# Mutating a helical minibinder against a DUF2971 domain

The surface this binder covers on its target, a DUF2971 domain-containing protein from Bacteroidota, brings together the N-terminal segment, a lysine-bearing helix with its following loop, and a few nearby strand residues. The binder is an 89-residue miniprotein.

Target sequence: MQPRIKKLNRFTSLPVLIDLLEREKIVLIEPSSWDDKNDTLIIKEYKKKAGFSKLFALCFTPENETIHHWKTFADGISGCCIQFNGIKIIKLFAKTEKIRHGFVKYRKINEVENSDINFKDIPFIKREPYQFENEYRVIWEGNDDLSVFEMAISLEIIDKITFAYQMPEPVFQSVKKMIETRYPKLQGKVNKSTIYENYEWIEKFEKIESTKAQQCI

Starting binder: FLEAFKEYLLSLDDDDLEELLFAAFAIYQAVPKDYRYYLRKLRSSGSGSSSIKKLEKAFKKFDKEIDEILDVFDEVYDEKEEERERRRR

Here is the predicted structure of the unmutated complex.
Amino acid sequence: MQPRIKKLNRFTSLPVLIDLLEREKIVLIEPSSWDDKNDTLIIKEYKKKAGFSKLFALCFTPENETIHHWKTFADGISGCCIQFNGIKIIKLFAKTEKIRHGFVKYRKINEVENSDINFKDIPFIKREPYQFENEYRVIWEGNDDLSVFEMAISLEIIDKITFAYQMPEPVFQSVKKMIETRYPKLQGKVNKSTIYENYEWIEKFEKIESTKAQQCI
Amino acid sequence: FLEAFKEYLLSLDDDDLEELLFAAFAIYQAVPKDYRYYLRKLRSSGSGSSSIKKLEKAFKKFDKEIDEILDVFDEVYDEKEEERERRRR
């Protein structure tokens, strides 16, 4: 079993990536726009009871890409995955005031009654059907009059950027050239996903000998 | 120290390594937050005495030393991943 936090992935959109690269910041937003109502309603109730007027969040995963990650969390042909060095980005979280961070723990509905769930841990609990996400969550909790919360980053903490398999190859080559030219620290780090068309996979099947078929009736 | 520490971390299984890493993160998070809060309060209430400046310097040195420890964890994670890749070949 490999360590979970060696790499932390953020699936997002090209406009969000450009903002991150230009301003060198990651942006935590209110979870109210998230699709999972079980998650957002619990966080909303926690926020009220904890006495915070603002709670902002951002989500990562240490998991390698899957088709589900791309379809669920990325923006189609404009989708991208930003892979961070997990140790360096969690170090940033650890030194930032009012930030809490950690892996989401997954529970079945009947386990909620029988488990030792601390009130402070509620923002890091999700229903068991989402366990495949293996989410690493970062939250900011406070009463400051903010619409979002921003954390400054160095682009050196980015290990690679991968664009969605749906992005047309000529468009990808243009985007790659623009990013690597404008941001020298990212030189050689911009790729396109091969999850849908992987020639190492295809080549291995091309090498399977037809003589195995001759052993049949 | 750091070389011996690296050797020790390399000998750990992944669960123990991750547990120690999160302990290091917890220490790193607790000390800087408390330090910055209290130094802010002390500065707003008075002039910067030599004792306050010495304390500030000591905490900055602690920050740097924790950074070095976290860099060793990063190296160990990379080396363990490289070893796994070699064994799969």

Every structure and binding effect here comes from computation, not measurement. A script chooses the mutations, and each round is compared with the working design, the best so far. Mutated residues always belong to the binder.

## Round 1: Y28→R

Y28 lies in binder helix 2. The starting design cannot be placed reliably on the target, so the tyrosine has no assignable contacts. The arginine variant is inferior by the score and is dropped. Its placement is also uncertain, leaving no structural explanation.

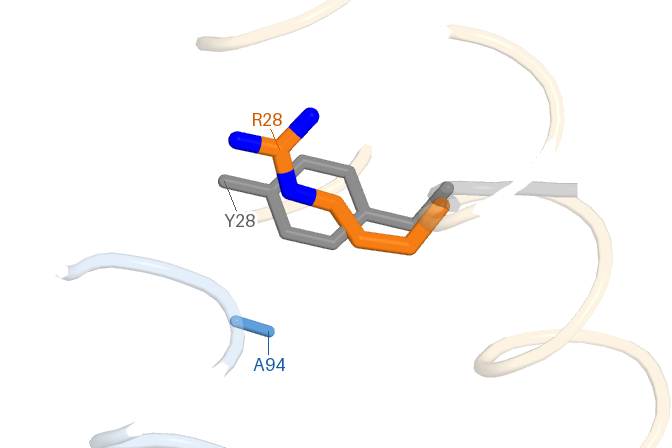
Y28→R near target A94, with the old binder laid onto the new pose, the old side chain in gray, the new one in orange and the target in blue. Throughout, dashed lines are the polar contacts of just the one model drawn; the text counts only contacts that most of the models share.

## Round 2: D74→Q

D74, in helix 3, likewise has no dependable contacts. Glutamine gives a better predicted binder, which becomes the working design. The model now settles on a binding mode, with Q74 hydrogen bonding to target N85 and resting against I87. A longer, neutral side chain probably reaches the asparagine without pressing a charge against the isoleucine.

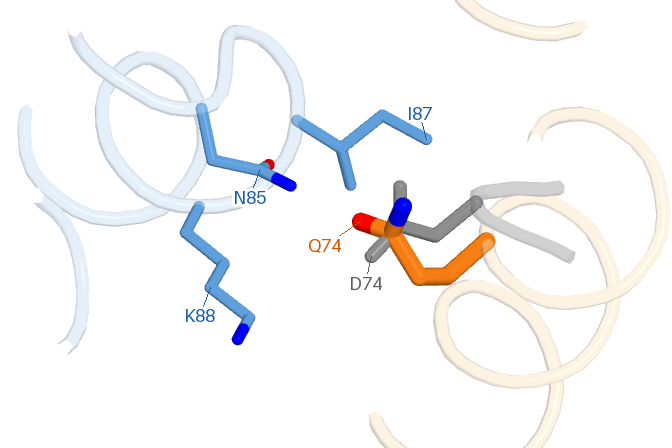
D74→Q with target N85, I87 and K88.

## Round 3: F25→L

F25, in helix 2, lies against I87, I90 and K91 of the target helix. Leucine is expected to reduce affinity, so phenylalanine stays. The variant no longer docks convincingly, suggesting that the broad ring helps seat the binder in a way the smaller side chain cannot.

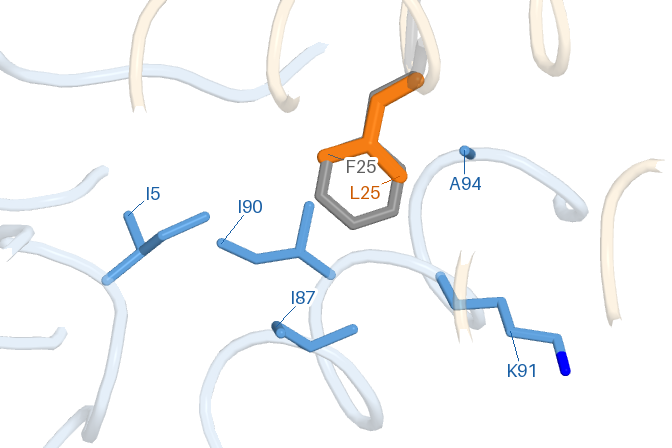
F25→L with target I5, I87, I90, K91 and A94.

## Round 4: P32→F

P32, in helix 2, makes no consistent contact with the target. With phenylalanine, predicted affinity is much higher, and the mutation is carried forward. F32 leans on target K95 and E97, although binder E81 loses contact with target K6. The ring likely extends the interface over the aliphatic stems of these charged residues, and removing a proline may also steady the helix.

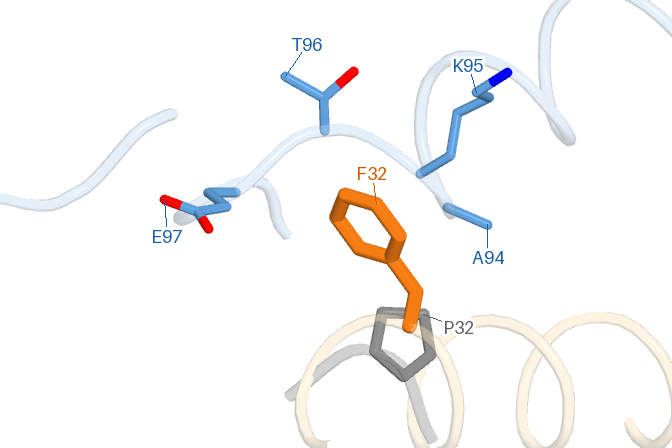
P32→F with target A94, K95, T96 and E97.

## Round 5: R36→H/D67→E

R36, in helix 2, touches target E97 and forms a salt bridge with it, while D67, in helix 3, pairs with target K91. The double mutant is a poorer predicted binder and is set aside. E67 keeps its salt bridge and adds side-chain contact with K91, whereas H36 touches E97 without an ion pair. The shorter, mostly neutral histidine is the likelier cause, though neither change is tested alone.

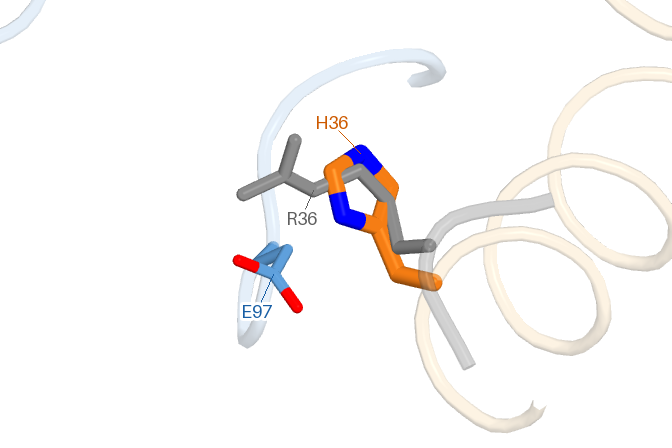
R36→H with target E97.

## Round 6: Q29→N/Y77→M

Q29, in helix 2, touches target A94 and hydrogen bonds to the I99 backbone. Y77, in helix 3, contacts target P3, K6 and I87. This pair is expected to enhance affinity, and both mutations join the working design.

N29 still touches A94 and now bonds to that residue's backbone, while M77 keeps the tyrosine's partners. Elsewhere, binder L17 reaches target P3 and binder E81 forms a salt bridge with target K6. A shorter amide and a flexible hydrophobic chain may let the helices sit more snugly, but the credit cannot be divided.

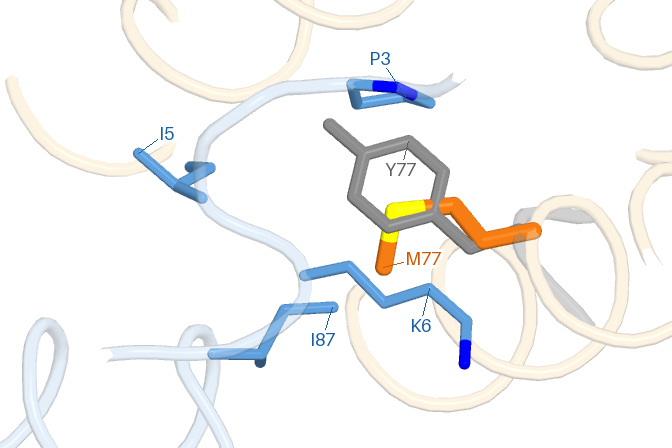
Y77→M with target P3, I5, K6 and I87.

## Round 7: R40→V/L70→Y

R40, in helix 2, is another salt-bridge partner of target E97, and L70, in helix 3, sits against target I87 and K91. Predicted affinity is far lower, and neither change is kept. V40 makes no lasting contact, Y70 keeps the leucine's neighbours, and binder R84 loses a hydrogen bond to the target's M1 backbone. The missing ion pair and crowding by the tyrosine could both contribute.

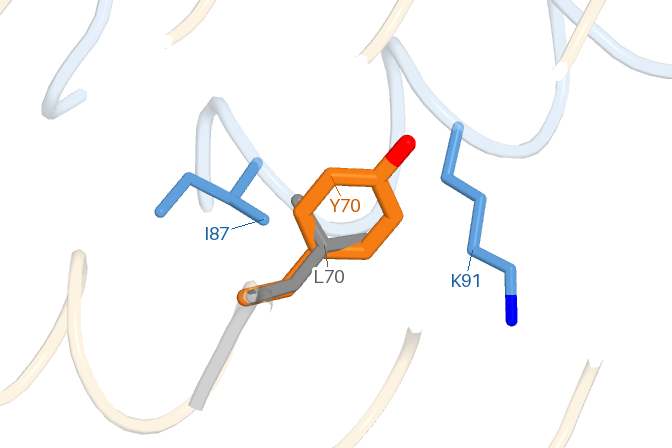
L70→Y with target I87 and K91.

## Round 8: L21→A/N29→H

L21, in helix 2, spans target I5 and I87, while N29 holds the backbone of target A94. The variant is expected to be a much weaker binder and is discarded. It has no reliable placement from which to read contacts. Alanine plausibly leaves a gap between the isoleucines, and histidine may not reproduce the amide's hydrogen bond.

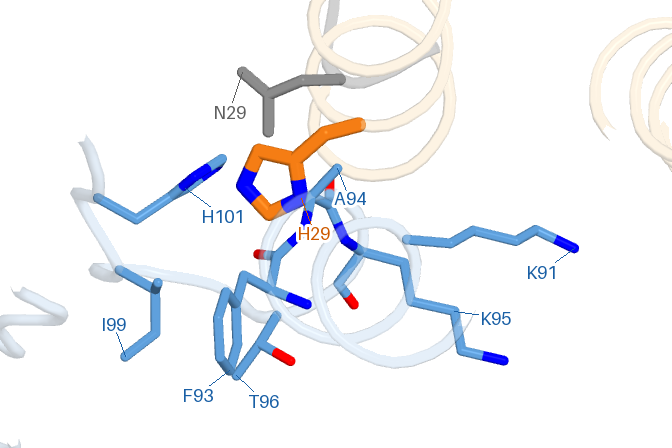
N29→H, with the variant laid onto the earlier design's pose, near target K91, F93, A94, K95, T96, I99 and H101.

## Round 9: D63→R

D63, in helix 3, forms a salt bridge with target K91. Arginine makes a far poorer predicted binder, so the aspartate remains. The binding mode becomes uncertain. Reversing the charge probably turns attraction into repulsion beside this lysine-rich helix.

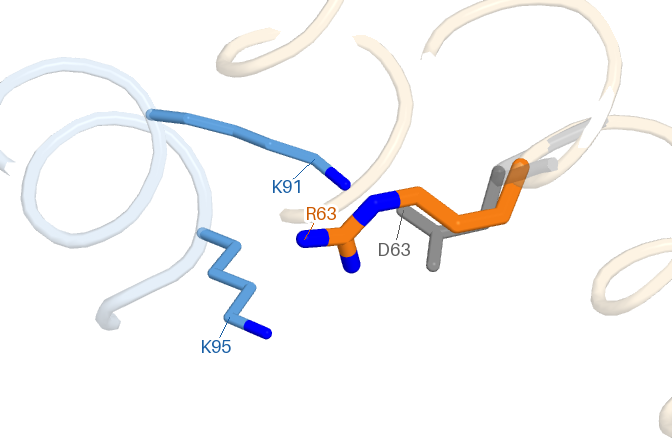
D63→R, with the variant laid onto the earlier design's pose, near target K91 and K95.

## Round 10: F25→L

In the current working design, F25 still contacts target I87, I90 and K91. Leucine is again inferior by the score and is not adopted. This time the complex stays well defined, with L25 touching I90 and K91 but missing I87. Binder F32 also loses target E97, and the salt bridge from binder E81 to target K6 disappears. Leucine seems too small to cover the whole patch.

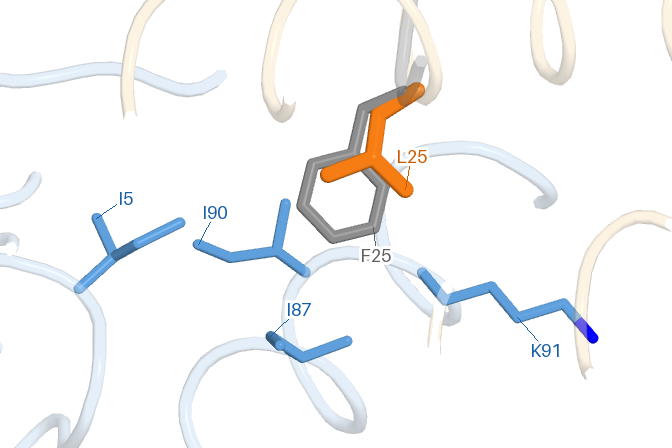
F25→L with target I5, I87, I90 and K91.

## Round 11: N29→F

N29 both touches target A94 and hydrogen bonds to its backbone. With phenylalanine, predicted affinity is lower, and asparagine is retained. F29 still meets A94 but cannot make the hydrogen bond, and binder F32 slips off target E97. A compact polar group appears to suit this spot better than added hydrophobic bulk.

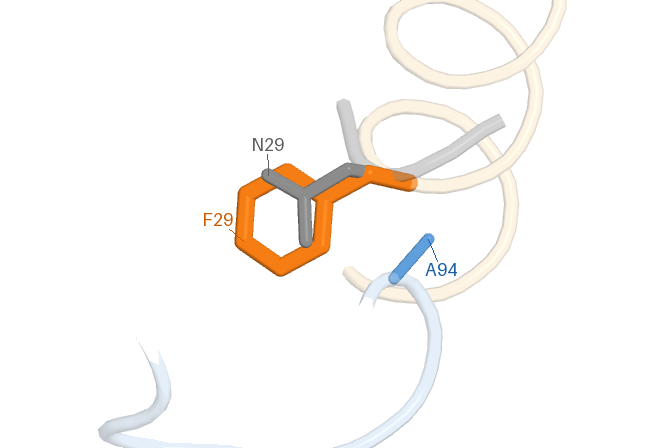
N29→F with target A94.

## Round 12: F22→P/E81→N

F22, in helix 2, nestles among target I5, F103 and Y136, while E81, in helix 3, pairs with target K6. The combination is expected to reduce affinity sharply and is dropped. The binder docks differently, and neither new residue holds a contact. Proline removes the ring and probably distorts the helix, while asparagine removes the charge. Their separate costs are unknown.

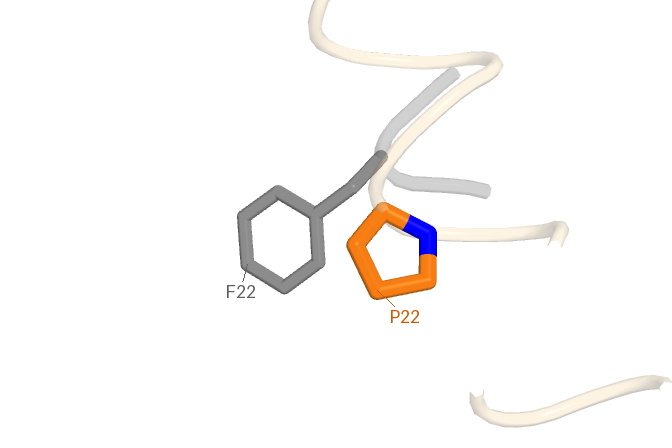
F22→P, with the old binder laid onto the new pose and no target residue close enough to draw.

## Round 13: F25→D/F73→L

F25 covers target I87, I90 and K91, whereas F73, in helix 3, only grazes I87. This variant is a much poorer predicted binder, and the working design stands. No trustworthy complex emerges. Placing a carboxylate against the isoleucines is probably costly, consistent with the preference for a large nonpolar residue at 25, but F73→L may share the blame.

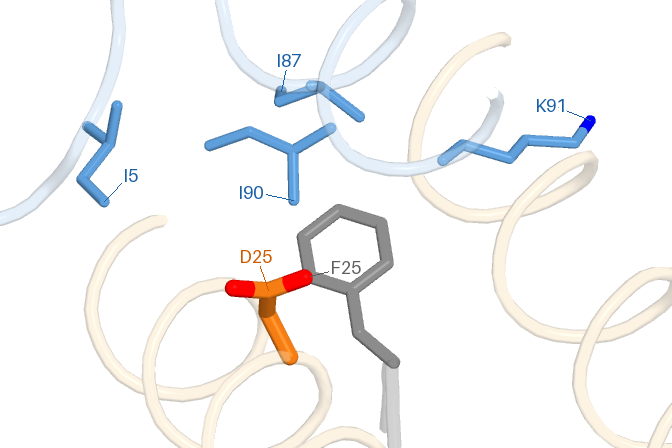
F25→D with target I5, I87, I90 and K91.

## Round 14: N29→F/M77→Y

N29 bonds to the target's A94 backbone, and M77 contacts target P3, K6 and I87. Predicted affinity is much lower, so both original residues stay. F29 just brushes A94, and Y77 keeps P3 and I87 but loses K6. Binder L17 loses target P3, binder E18 its bond to the I5 backbone, and binder F32 its contact with E97.

The drop exceeds that of N29→F alone, so tyrosine appears to add a penalty in this background. Its rigid ring may displace the binder from the target's N-terminal segment.

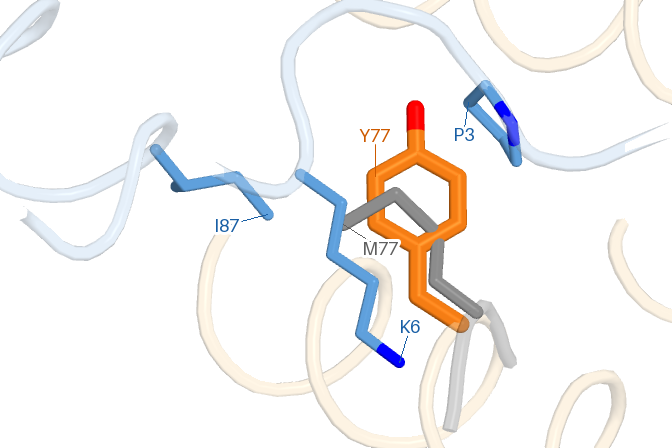
M77→Y with target P3, K6 and I87.

## Round 15: M77→L

M77 sits against target P3, K6 and I87. With leucine, predicted affinity is essentially unchanged, and the working design keeps methionine. L77 touches the same residues, suggesting that another aliphatic chain of similar size serves equally well.

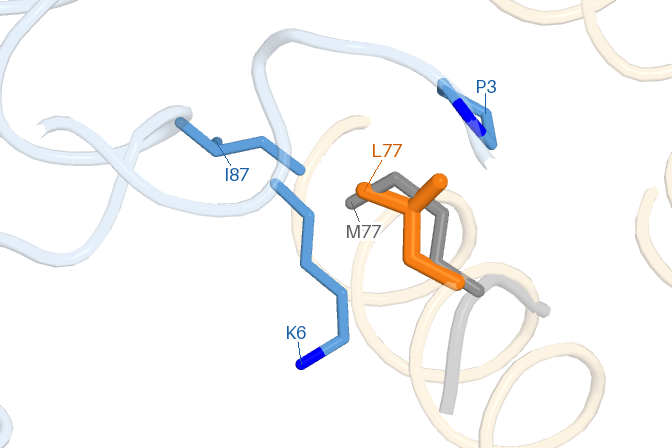
M77→L with target P3, K6 and I87.

## Round 16: E18→Q/F59→W

E18, in helix 2, hydrogen bonds to the backbone of target R4 and I5, and also touches and ion-pairs with R4. F59, in helix 3, has no persistent target contact. The variant is superior by the score and becomes the working design.

Q18 bonds to the backbone of P3 and I5 and lies against I5. Binder D14 leaves target M1 and Q2 to take over the R4 salt bridge, and binder F22 gains target I90. An amide can both donate and accept hydrogen bonds, which likely suits this exposed backbone. W59 stays off the interface, but an indirect contribution cannot be excluded.

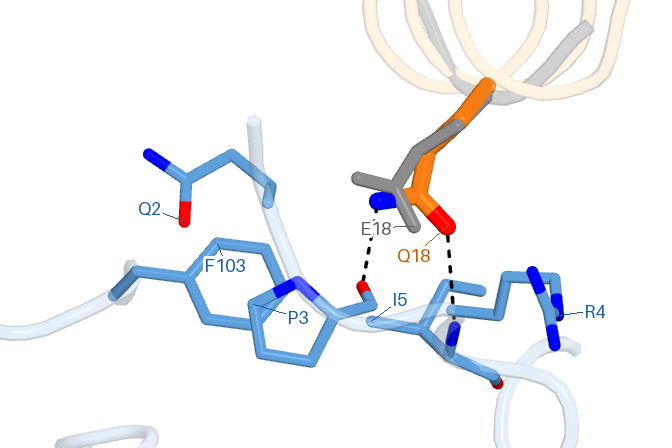
E18→Q with target Q2, P3, R4, I5 and F103.

## Round 17: M77→I

M77 now contacts target I5, K6 and I87. The isoleucine variant is a comparable predicted binder, and methionine stays. I77 touches only K6, and binder D14 loses its close contact with target R4. The contacts do not explain why these losses cost so little.

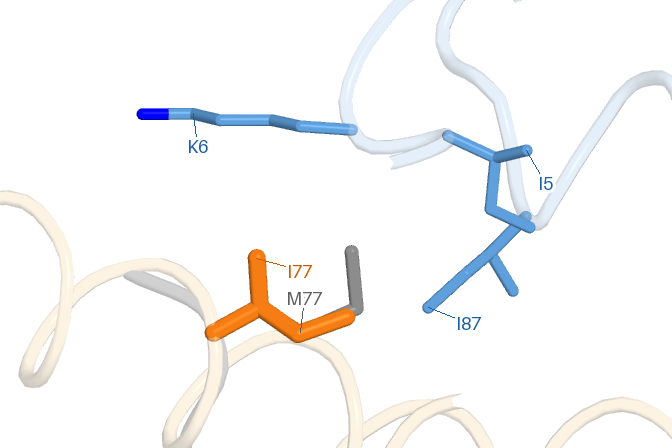
M77→I with target I5, K6 and I87.

## Round 18: F22→Y

F22 fits among target I5, I90, F103 and Y136. The tyrosine variant is expected to be a weaker binder and is not kept. Y22 retains I5 and F103, touches Q2 and bonds to the P3 backbone, but leaves I90 and Y136. Binder F25 gains target I5, while Q18, N29 and F32 lose side-chain contact with target I5, A94 and T96, respectively. Accommodating the hydroxyl probably draws the ring out of its hydrophobic seat.

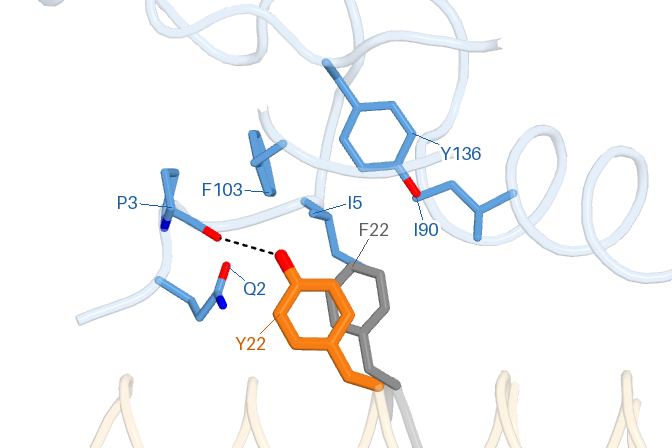
F22→Y with target Q2, P3, I5, I90, F103 and Y136.

## The final design

The best design is the one from round 16, carrying E18→Q/Q29→N/P32→F/F59→W/D74→Q/Y77→M. It is a far better predicted binder than the start, with a confidently modelled interface.

Final binder: FLEAFKEYLLSLDDDDLQELLFAAFAIYNAVFKDYRYYLRKLRSSGSGSSSIKKLEKAWKKFDKEIDEILDVFQEVMDEKEEERERRRR

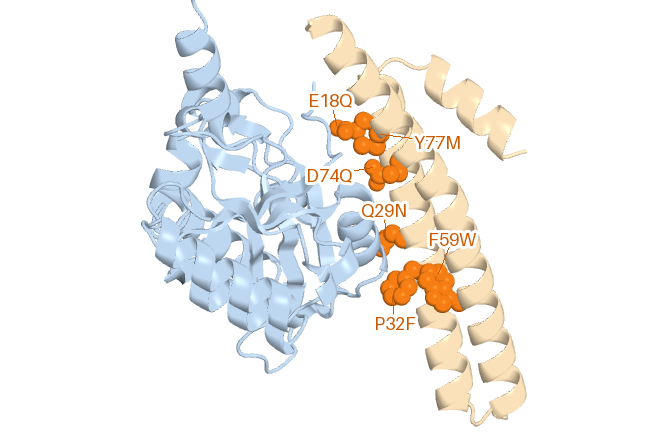
The final complex, with the target in pale blue, the binder in pale orange and the side chains that differ from the start as orange spheres.

## What this target wants

The predictions favor a hydrophobic centre, with binder L21, F22 and F25 covering target I5, I87, I90, F103 and Y136. Phenylalanine is preferred to tyrosine at 22 and to leucine at 25. Binder F32 extends the interface over target residues 95 to 97, and L70 and M77 flank the centre. Position 77 accepts methionine, leucine or isoleucine.

Around this centre, the models favor neutral amides: binder Q18 for the target's N-terminal backbone, N29 for the A94 backbone and Q74 for N85. Complementary charges line the rim, with binder D63 and D67 facing target K91, R36 and R40 facing E97, D14 facing R4, and D78 and E81 near K6. Of these charges, only D63 is tested alone. Binder R84 and R88 sit near the like-charged target R4, with untested consequences.

The predictions argue against shrinking the central side chains or making them polar, and against a positive charge at 63. They also disfavor a bulky ring at 29 and, less directly, tyrosine at 77, proline within helix 2 and loss of the arginines facing E97.